The target was a glutaredoxin domain-containing protein from an unclassified Corynebacterium, possibly one domain of a larger chain.

Target sequence: MTYHATVYSAPGCQRCRITALQLQKMGVDTTTVQIADHPDKAADMRARGELTLPLVEVSDEDGERFRWTDMRKDNLDALKALVNT

Starting antibody Fv, numbered sequentially along each chain: VH: QVQLQQPGAELVRPGASVKLSCKASGYDSTVYFMNWFKQRPDQGLEWIGRIVYVLELIHYNQKFKDKAILTVDRSSSTAYMQLSSLTSEDSAVYYCTRNDIGDRSKEPQEYWGQGTSVTVSS VL: DVVMTQTPLSLPVSLGDQASISCRSSQTHVNSDGNIYLHWYLQKPGQSPKLLIYKVSNRYSGVPDRFSGSGSGTDFTLKISRVEAEDLGVYFCSQDSIKSVTFGGGTKLEIK

Predicted complex (target, then binder):
Amino acid sequence: MTYHATVYSAPGCQRCRITALQLQKMGVDTTTVQIADHPDKAADMRARGELTLPLVEVSDEDGERFRWTDMRKDNLDALKALVNT
Amino acid sequence: QVQLQQPGAELVRPGASVKLSCKASGYDSTVYFMNWFKQRPDQGLEWIGRIVYVLELIHYNQKFKDKAILTVDRSSSTAYMQLSSLTSEDSAVYYCTRNDIGDRSKEPQEYWGQGTSVTVSS
Amino acid sequence: DVVMTQTPLSLPVSLGDQASISCRSSQTHVNSDGNIYLHWYLQKPGQSPKLLIYKVSNRYSGVPDRFSGSGSGTDFTLKISRVEAEDLGVYFCSQDSIKSVTFGGGTKLEIK
């Protein structure tokens, strides 16, 4: 199963940098973008009460999608398990 | 060690719905797969669906897509399966299972509930 | 959709006999880690299934060495070198992929 991740970041976001590196290390095709260029994503985060970057969006080759915000070791561990199956 | 607690039996009428629970207890991981299976006498085991717990990513067997709804309550470590529009074909034992996600190069940590016997009777 | 075909459906034995159970897959999924997630379970009356063999040939902890799994491609086998009373019950093979789990129809190991 092939995965792609978009990491929505901002200048100086160390959690975003670490998250992107962990995704790359596990073999996920990872793109980092600036949240400032995506006001719809920022608005959606605010509507959900999610105030901490990164926003991570993941898709697989079948088009299934999931997402999270902040640096989350448990979500990274779960995705790593999916990649290795 | 993780144990999965399921109710022993549910008696329901045709056309109703039932919500089955699967509560984890003991030492608990935050990262796991939950599966649900149906077993009828002489028909073996059928996989209904899987939740990747922390991601809340759900995959359904297409046969059960209109029959079952899988959810999880993170605060109580409880997974649920709702079965709708019950018929006699839904009378079965339903198992939940949990696989703690860790190093998949090693032996799996797999846990089974005792099963819930659902009887649909007019 | 993957279909898992087990043979035989019923396998009567005497204690001490060798037993062999076949599982054929219509389509074998090799996962990205290079493994085939084909597993064997034993279900005793009134109990939930218990894992015996994982990823074709690996014995689960506590499973006696008289159990062995093998196979490749679409054909897989569980062998019991000397059947004991505690081995009686229904055996299932399964194939686990990331989006699907499929079981064989089961093989009842029973006394002649």
């Amino acid at each position: 199963m092939t995965y792609h991740a978009t990491v929505y970041s901002a200048p100086g976001c160390q959690r975003c940098r670490i998250t992107a590196l962990q995704l790359q290390k596990m073999g996920v095709d990872t793109t980092t973008v600036q949240i400032a260029d995506h006001p719809d994503k920022a608005a959606d985060m605010r509507a959900r009460g999610e105030l901490t970057l990164p926003l991570v969006e993941v898709s697989d080759e079948d088009g299934e999608r999931f997402r999270w915000t902040d640096m989350r070791k448990d979500n990274l561990d779960a995705l790593k398990a999916l990649v290795n199956t | 060690q993780v144990q999965l607690q399921q109710p022993g039996a549910e008696l329901v009428r045709p056309g109703a719905s039932v919500k089955l629970s699967c509560k984890a207890s003991g030492y608990d991981s935050t990262v796991y797969f939950m599966n649900w299976f149906k077993q009828r006498p002489d028909q073996g085991l059928e996989w209904i669906g899987r939740i990747v717990y922390v991601l809340e990513l759900i995959h359904y067997n297409q046969k059960f897509k209109d029959k079952a709804i899988l959810t999880v309550d993170r605060s109580s470590s409880t997974a649920y399966m709702q079965l709708s529009s019950l018929t006699s074909e839904d009378s079965a034992v339903y198992y939940c299972t949990r696989n703690d996600i860790g190093d998949r190069s090693k032996e799996p940590q797999e846990y089974w509930g005792q099963g819930t016997s659902v009887t649909v009777s007019s | 959709d993957v279909v898992m075909t087990q043979t035989p459906l019923s396998l009567p034995v005497s204690l001490g006999d060798q037993a062999s159970i076949s599982c054929r897959s219509s389509q074998t999924h090799v996962n990205s880690d290079g493994n085939i997630y084909l597993h064997w379970y034993l279900q005793k009356p009134g109990q939930s299934p218990k894992l015996l063999i994982y990823k074709v040939s690996n014995r689960y902890s506590g499973v006696p060495d008289r159990f062995s799994g093998s196979g490749s491609g679409t054909d897989f086998t569980l062998k019991i070198s000397r059947v004991e009373a505690e081995d009686l019950g229904v055996y299932f093979c399964s194939q686990d992929s990331i989006k699907s789990v499929t079981f064989g129809g089961g093989t009842k190991l029973e006394i002649k």

All structures and binding effects described here were predicted by computation, and none was measured.

The first variant changed heavy Phe33 to Ile, removing a CDR-H1 ring that rested against target Leu82. It scored level with the starting design, which remained the current lead. Ile33 made no stable contact, and light Ser32 lost its hydrogen bond to the target Val83 backbone, suggesting that neither interaction was essential.

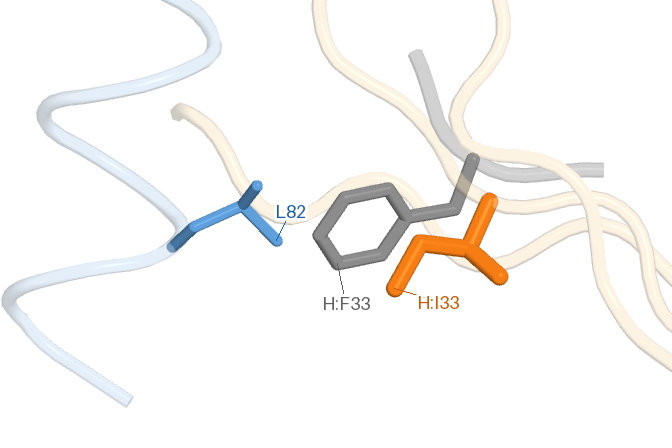
Heavy Phe33 to Ile beside target Leu82, with the old side chain in gray, the new one in orange and target residues in blue. These views use one predicted model apiece and draw its polar contacts as dashes; the text goes by what most predictions agree on, which may be fewer bonds.

Light Asn31, in CDR-L1 next to the target's C-terminal Thr85, was changed to Tyr. The substitution was predicted to be tolerated, without gain, and was not kept. Tyr31 still touched Thr85, while the hydrogen bond from light Ser32 moved from the backbone of target Val83 to that of Asn84.

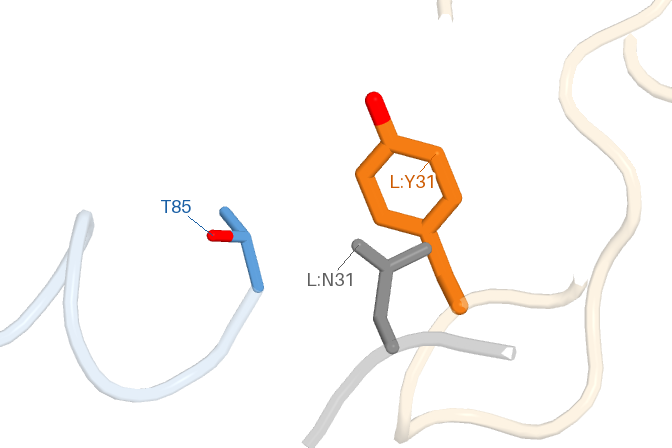
Light Asn31 to Tyr, with target Thr85.

Light Asn31 to Ala shortened the same side chain. This variant also scored on a par with the current lead and was set aside. Ala31 retained the contact with target Thr85, so the position appeared indifferent to the size of a neutral residue.

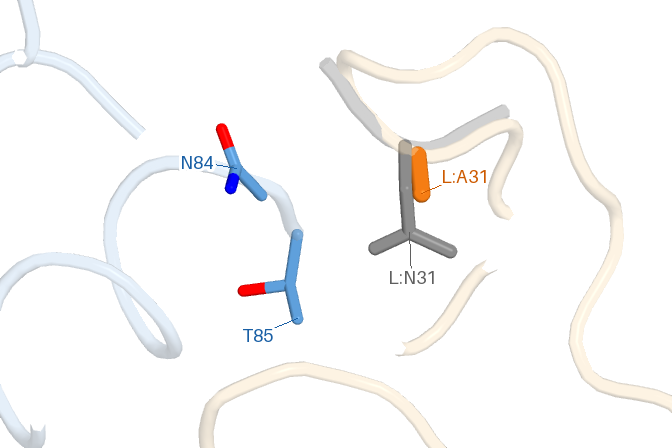
Light Asn31 to Ala, with target Asn84 and Thr85.

Heavy Val31 to Leu, heavy Arg104 to Trp and light Asn31 to Asp were made together. Val31 had lain against target Asp77 and Ala78, and the other two against target Thr85. The calculation strongly disfavored the combination. It gave no reliable binding mode, and no single substitution could be blamed.

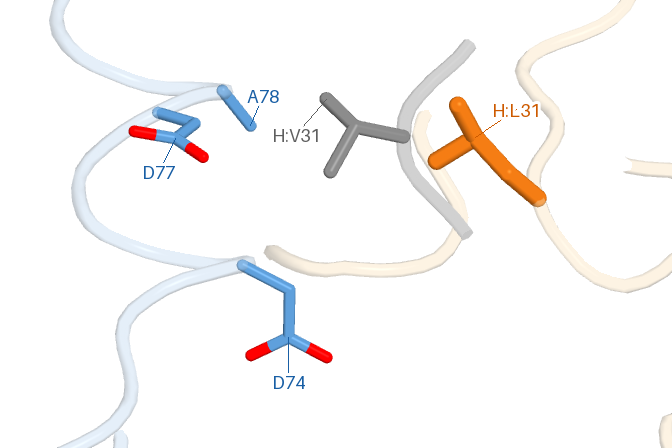
Heavy Val31 to Leu, overlaid on the earlier pose, with target Asp74, Asp77 and Ala78.

Light Lys99 to Ala removed a CDR-L3 side chain that touched target Met1 and formed salt bridges with target Asp60, Asp62 and Glu64. The variant scored below the current lead. Ala99 only grazed Met1 and Asp62, and heavy His59 switched its hydrogen bond from Glu64 to Asp60. The likely cost was the loss of a positive charge facing this acidic patch.

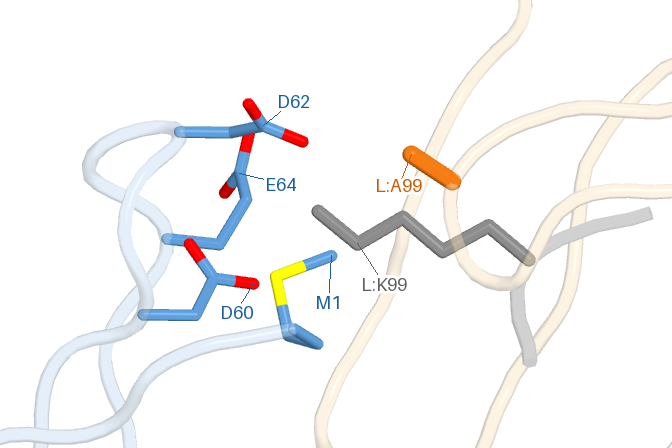
Light Lys99 to Ala, with target Met1, Asp60, Asp62 and Glu64.

The next variant combined heavy Asp103 to Pro, light Ser32 to Ala and light Ile98 to Val. Asp103, in CDR-H3, had no stable contact, Ser32 hydrogen-bonded to the backbone of target Val83 and Thr85, and Ile98 brushed target Met1, Tyr3, Leu82 and Thr85. The set was predicted to be advantageous and became the current lead.

Val98 settled against target Met1, Leu82 and Val83 and made a main-chain hydrogen bond with Thr85. Ala32 formed a backbone hydrogen bond to target Asn84, while Pro103 remained out of contact. The smaller light-chain residues may have seated the target's C-terminus more closely, but the individual contributions were not separated.

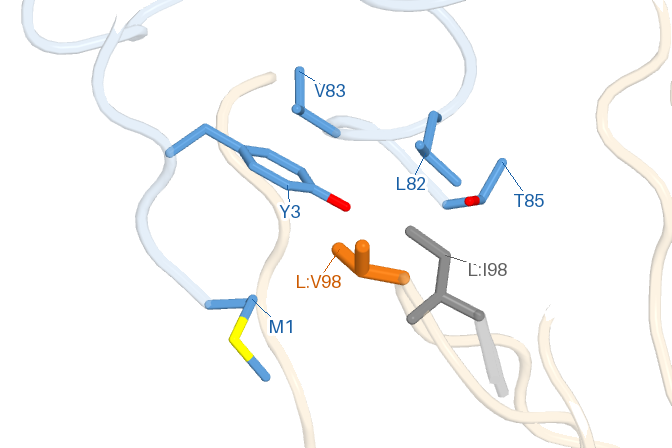
Light Ile98 to Val, with target Met1, Tyr3, Leu82, Val83 and Thr85.

Heavy Arg50 to His, heavy Leu57 to Asp and light Ser97 to Asp were then introduced. Leu57, in CDR-H2, had contacted target Glu64 and Phe66, Arg50 had grazed target Leu82 and Thr85, and Ser97 had grazed Thr85. The variant scored far below the current lead and had no dependable pose. Adding negative charge near an acidic surface was a plausible, though unisolated, cause.

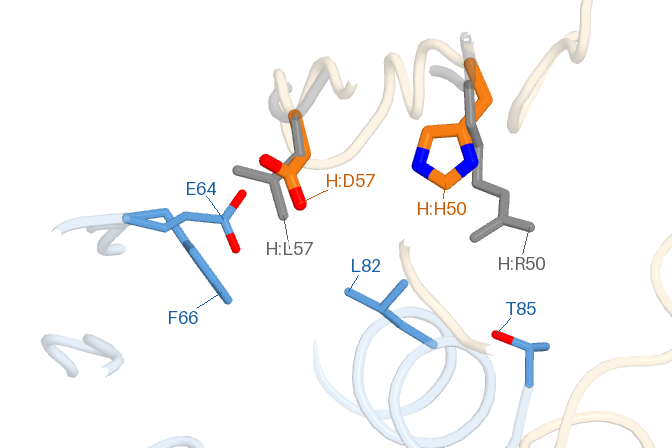
Heavy Leu57 to Asp and Arg50 to His, overlaid on the earlier pose, with target Glu64, Phe66, Leu82 and Thr85.

Heavy Leu57 to Tyr placed a larger side chain at the same site by target Glu64 and Phe66. The calculation strongly favored this variant, which became the current lead. The pose shifted, with Tyr57 contacting target Tyr3, Asp60, Phe66 and Leu82 and hydrogen-bonding to Asp60. Heavy His59 also bonded to Asp60, and light Ala32 gained a main-chain bond with target Thr85. Tyrosine probably suited the site because its ring covered nonpolar surface while its hydroxyl could reach a carboxylate.

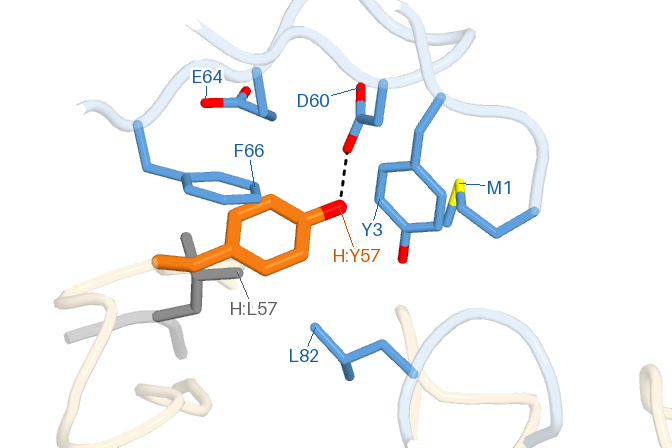
Heavy Leu57 to Tyr, with target Met1, Tyr3, Asp60, Glu64, Phe66 and Leu82.

Heavy Ile101 to Asn was combined with light Ala32 to Tyr and light Tyr37 to Thr. Ile101 had rested on target Ala81 and Leu82, Ala32 on target Asn84 and Thr85, and Tyr37 on Thr85. Together they were predicted to be damaging. Asn101 and Thr37 made no stable contacts, and Tyr32 touched Thr85 without the main-chain bond. Any of these losses around the end of the target's last helix could have contributed.

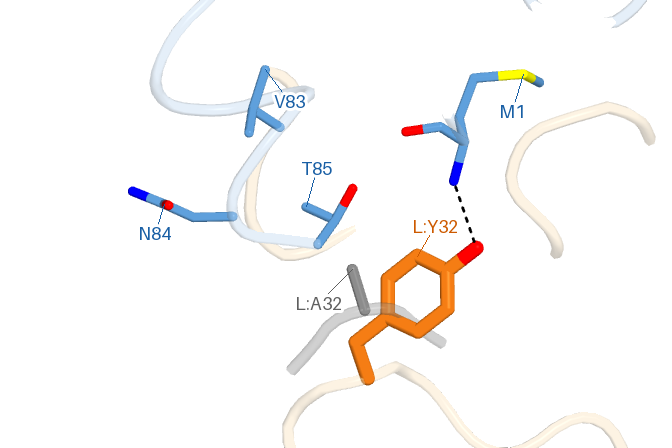
Light Ala32 to Tyr, with target Met1, Val83, Asn84 and Thr85.

Another variant carried heavy Val52 to Trp, heavy Tyr57 to His and light Lys99 to Thr. Val52 had touched target Leu82, Tyr57 had occupied the site by target Asp60 and Phe66, and Lys99 now paired with target Glu61 and Asp62. It scored far below the current lead. No trustworthy pose emerged, leaving crowding by Trp52 and loss of the tyrosine or lysine as possible explanations.

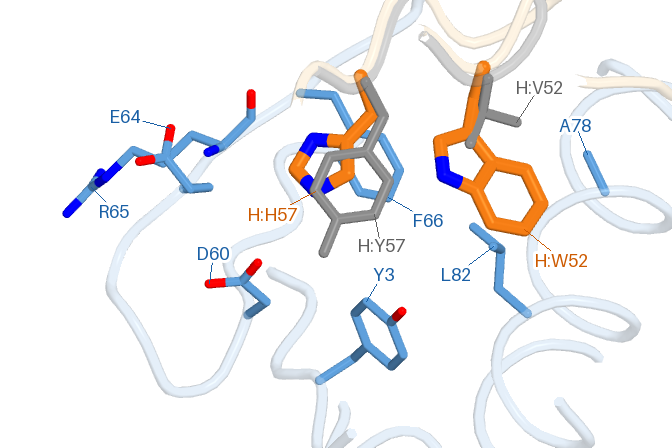
Heavy Tyr57 to His and Val52 to Trp, overlaid on the earlier pose, with target Tyr3, Asp60, Glu64, Arg65, Phe66, Ala78 and Leu82.

Heavy Tyr57 to Asn replaced the ring spanning target Tyr3, Asp60, Phe66 and Leu82 with a small amide. This was predicted to be highly damaging. Asn57 touched only Phe66, and was apparently too short to fill the site or reach Asp60.

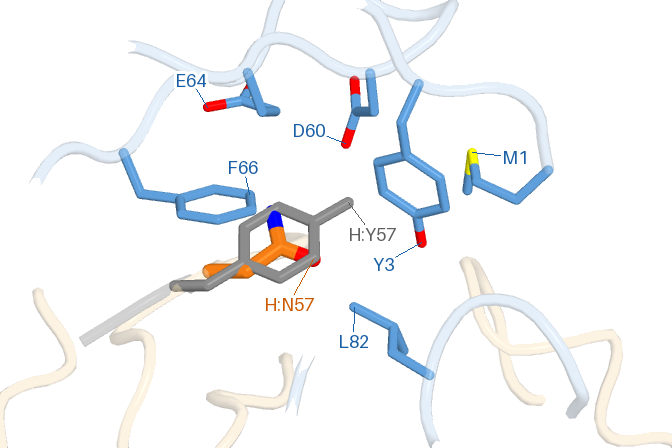
Heavy Tyr57 to Asn, with target Met1, Tyr3, Asp60, Glu64, Phe66 and Leu82.

Heavy Ser105, a CDR-H3 residue without stable target contacts, was changed to Leu. The variant scored above the current lead and replaced it. Leu105 did not engage the target either, but heavy Thr30 gained a hydrogen bond to target Asp74, heavy Val31 reached the same residue, and heavy Pro103 met target Asp77. The effect may have been indirect, through loop conformation, although the contacts did not reveal how.

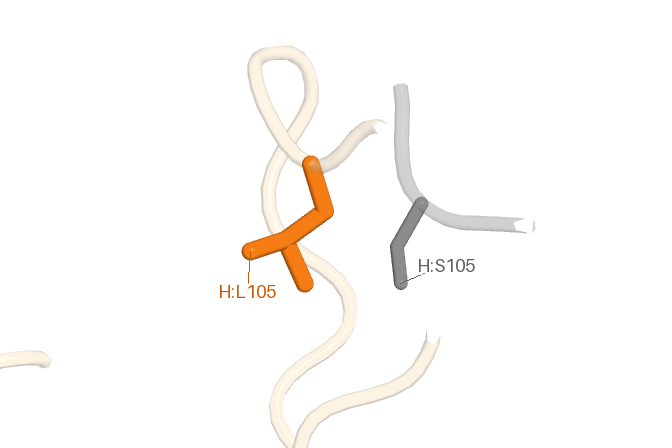
Heavy Ser105 to Leu, with no target residue near enough to be drawn.

Heavy Thr30 to Tyr altered the CDR-H1 residue that hydrogen-bonded to target Asp74. The calculation disfavored it. Tyr30 found no stable partner, and the contacts of heavy Val31 with Asp74 and heavy Pro103 with target Asp77 disappeared. A hydroxyl held close to the backbone seemed to fit better than one at the tip of a ring.

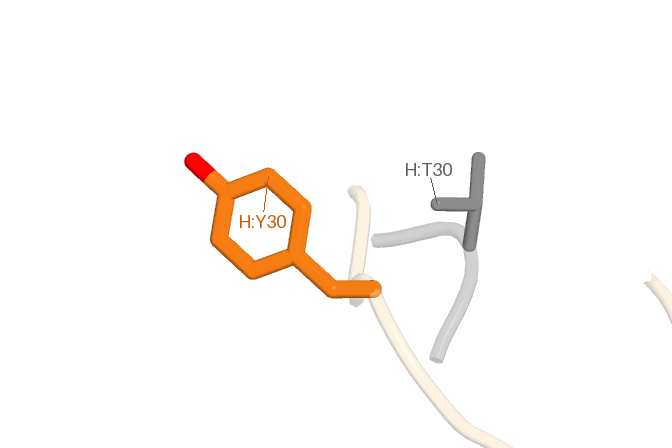
Heavy Thr30 to Tyr, with the earlier binder overlaid on the new pose and no target residue near enough to be drawn.

Heavy Tyr57 to Leu restored the original residue at the site by target Tyr3, Asp60, Phe66 and Leu82. The reversion scored far below the current lead. Leu57 retained only Phe66, heavy Val52 left Leu82, and heavy His59 turned from Asp60 to target Glu64. Hydrophobicity alone appeared insufficient here.

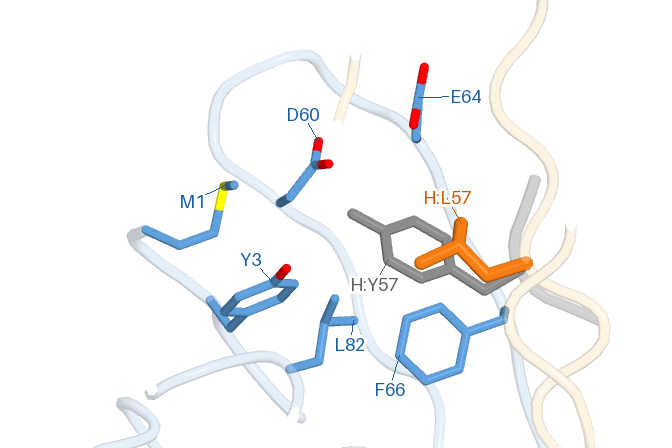
Heavy Tyr57 to Leu, with target Met1, Tyr3, Asp60, Glu64, Phe66 and Leu82.

Heavy Tyr57 to Arg put a positive charge in place of the hydrogen-bond donor to target Asp60. It was strongly disfavored by the calculation. Arg57 formed a salt bridge with Asp60 and touched target Glu64 and Phe66, but missed Tyr3 and Leu82, and the hydrogen bonds of heavy Thr30 and His59 were lost. Charge pairing seemingly could not replace the fit of the ring.

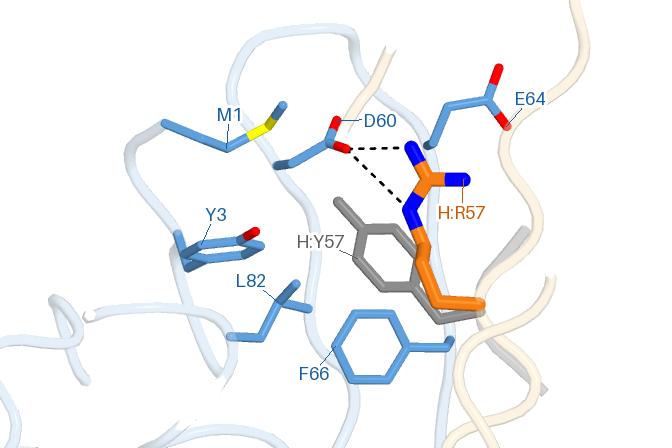
Heavy Tyr57 to Arg, with target Met1, Tyr3, Asp60, Glu64, Phe66 and Leu82.

Heavy Val54, in CDR-H2 against target Asp74 and Asn75, was changed to Arg. The substitution was predicted to be very damaging. Arg54 made a salt bridge with Asp74 but lost Asn75, while heavy Thr30 and Val31 left Asp74 and heavy Pro103 left target Asp77. The long side chain probably displaced its neighbors from the helix.

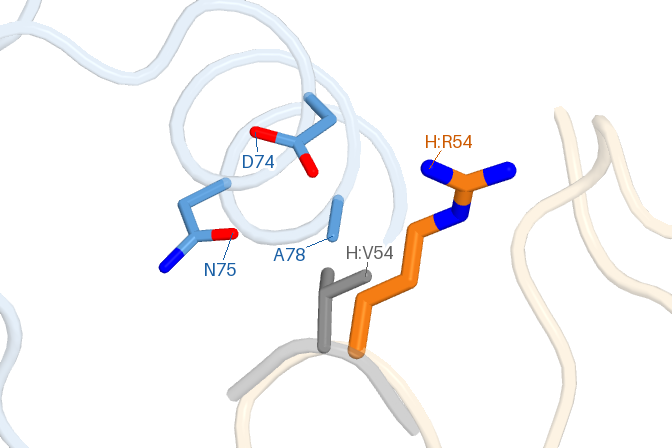
Heavy Val54 to Arg, with target Asp74, Asn75 and Ala78.

Heavy Leu55 to Phe, heavy Tyr57 to Phe and light Ala32 to Met were tested together. Leu55 had sat among target Phe66, Trp68, Asn75 and Ala78, Tyr57 had bonded to target Asp60, and Ala32 to the target Thr85 backbone. The variant scored far below the current lead, with no reliable pose. Added bulk or the missing hydroxyl could have been responsible, so the hydroxyl's own value remained unresolved.

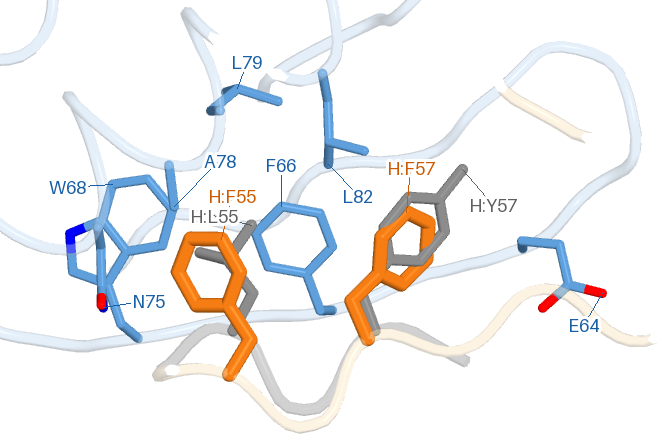
Heavy Tyr57 to Phe and Leu55 to Phe, with target Glu64, Phe66, Trp68, Asn75, Ala78, Leu79 and Leu82.

Heavy Thr30 to Asn, heavy Val52 to Met and light Lys99 to Met changed the residues facing target Asp74, Leu82 and the Glu61–Asp62 pair, respectively. The calculation strongly disfavored this set. Met52 touched target Ala78 as well as Leu82, but Asn30 had no stable contact, and Met99 lay against target Met1 and Asp62 without salt bridges. Heavy Val31 and Pro103 also left target Asp77. The lost polar interactions were likely contributors, consistent with the earlier single substitutions at heavy 30 and light 99.

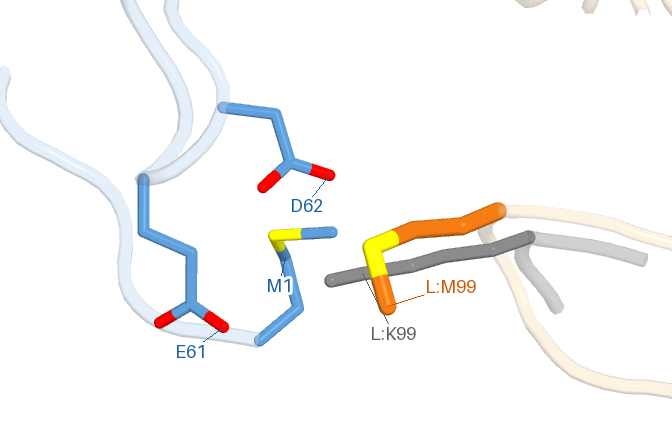
Light Lys99 to Met, with target Met1, Glu61 and Asp62.

The best design overall carried heavy Leu57 to Tyr, Asp103 to Pro and Ser105 to Leu, together with light Ser32 to Ala and Ile98 to Val. It scored far above the starting design, and its interface was predicted with confidence.

Final sequence: VH: QVQLQQPGAELVRPGASVKLSCKASGYDSTVYFMNWFKQRPDQGLEWIGRIVYVLEYIHYNQKFKDKAILTVDRSSSTAYMQLSSLTSEDSAVYYCTRNDIGPRLKEPQEYWGQGTSVTVSS VL: DVVMTQTPLSLPVSLGDQASISCRSSQTHVNADGNIYLHWYLQKPGQSPKLLIYKVSNRYSGVPDRFSGSGSGTDFTLKISRVEAEDLGVYFCSQDSVKSVTFGGGTKLEIK

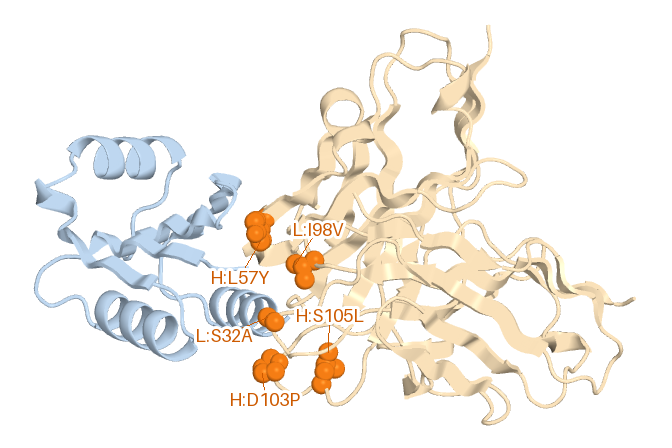
The final complex, with the target in pale blue, the binder in pale orange and side chains that differ from the start as orange spheres.

Against this target, the predictions most clearly favored Tyr at heavy 57, covering target Tyr3, Phe66 and Leu82 and hydrogen-bonding to Asp60 alongside heavy His59. They also favored a positive charge at light 99 for the acidic loop at target Glu61 and Asp62. Near target Asp74, the preferred residues were compact, with Thr at heavy 30 and Val at heavy 54, and Leu at heavy 105 appeared to help indirectly.

Aliphatic residues at heavy 31, 52, 55 and 101, with Pro103, lined the target's last helix, while light Ala32, Tyr37 and Val98 held target Thr85. These were varied only in combination, so their individual requirements were less certain. Heavy 33 accepted Ile, and light 31 accepted Tyr or Ala. The predictions argued against replacing heavy Tyr57, neutralizing light Lys99, enlarging heavy Thr30, or introducing Arg at heavy 54 or 57, where a new salt bridge came at the expense of the surrounding fit.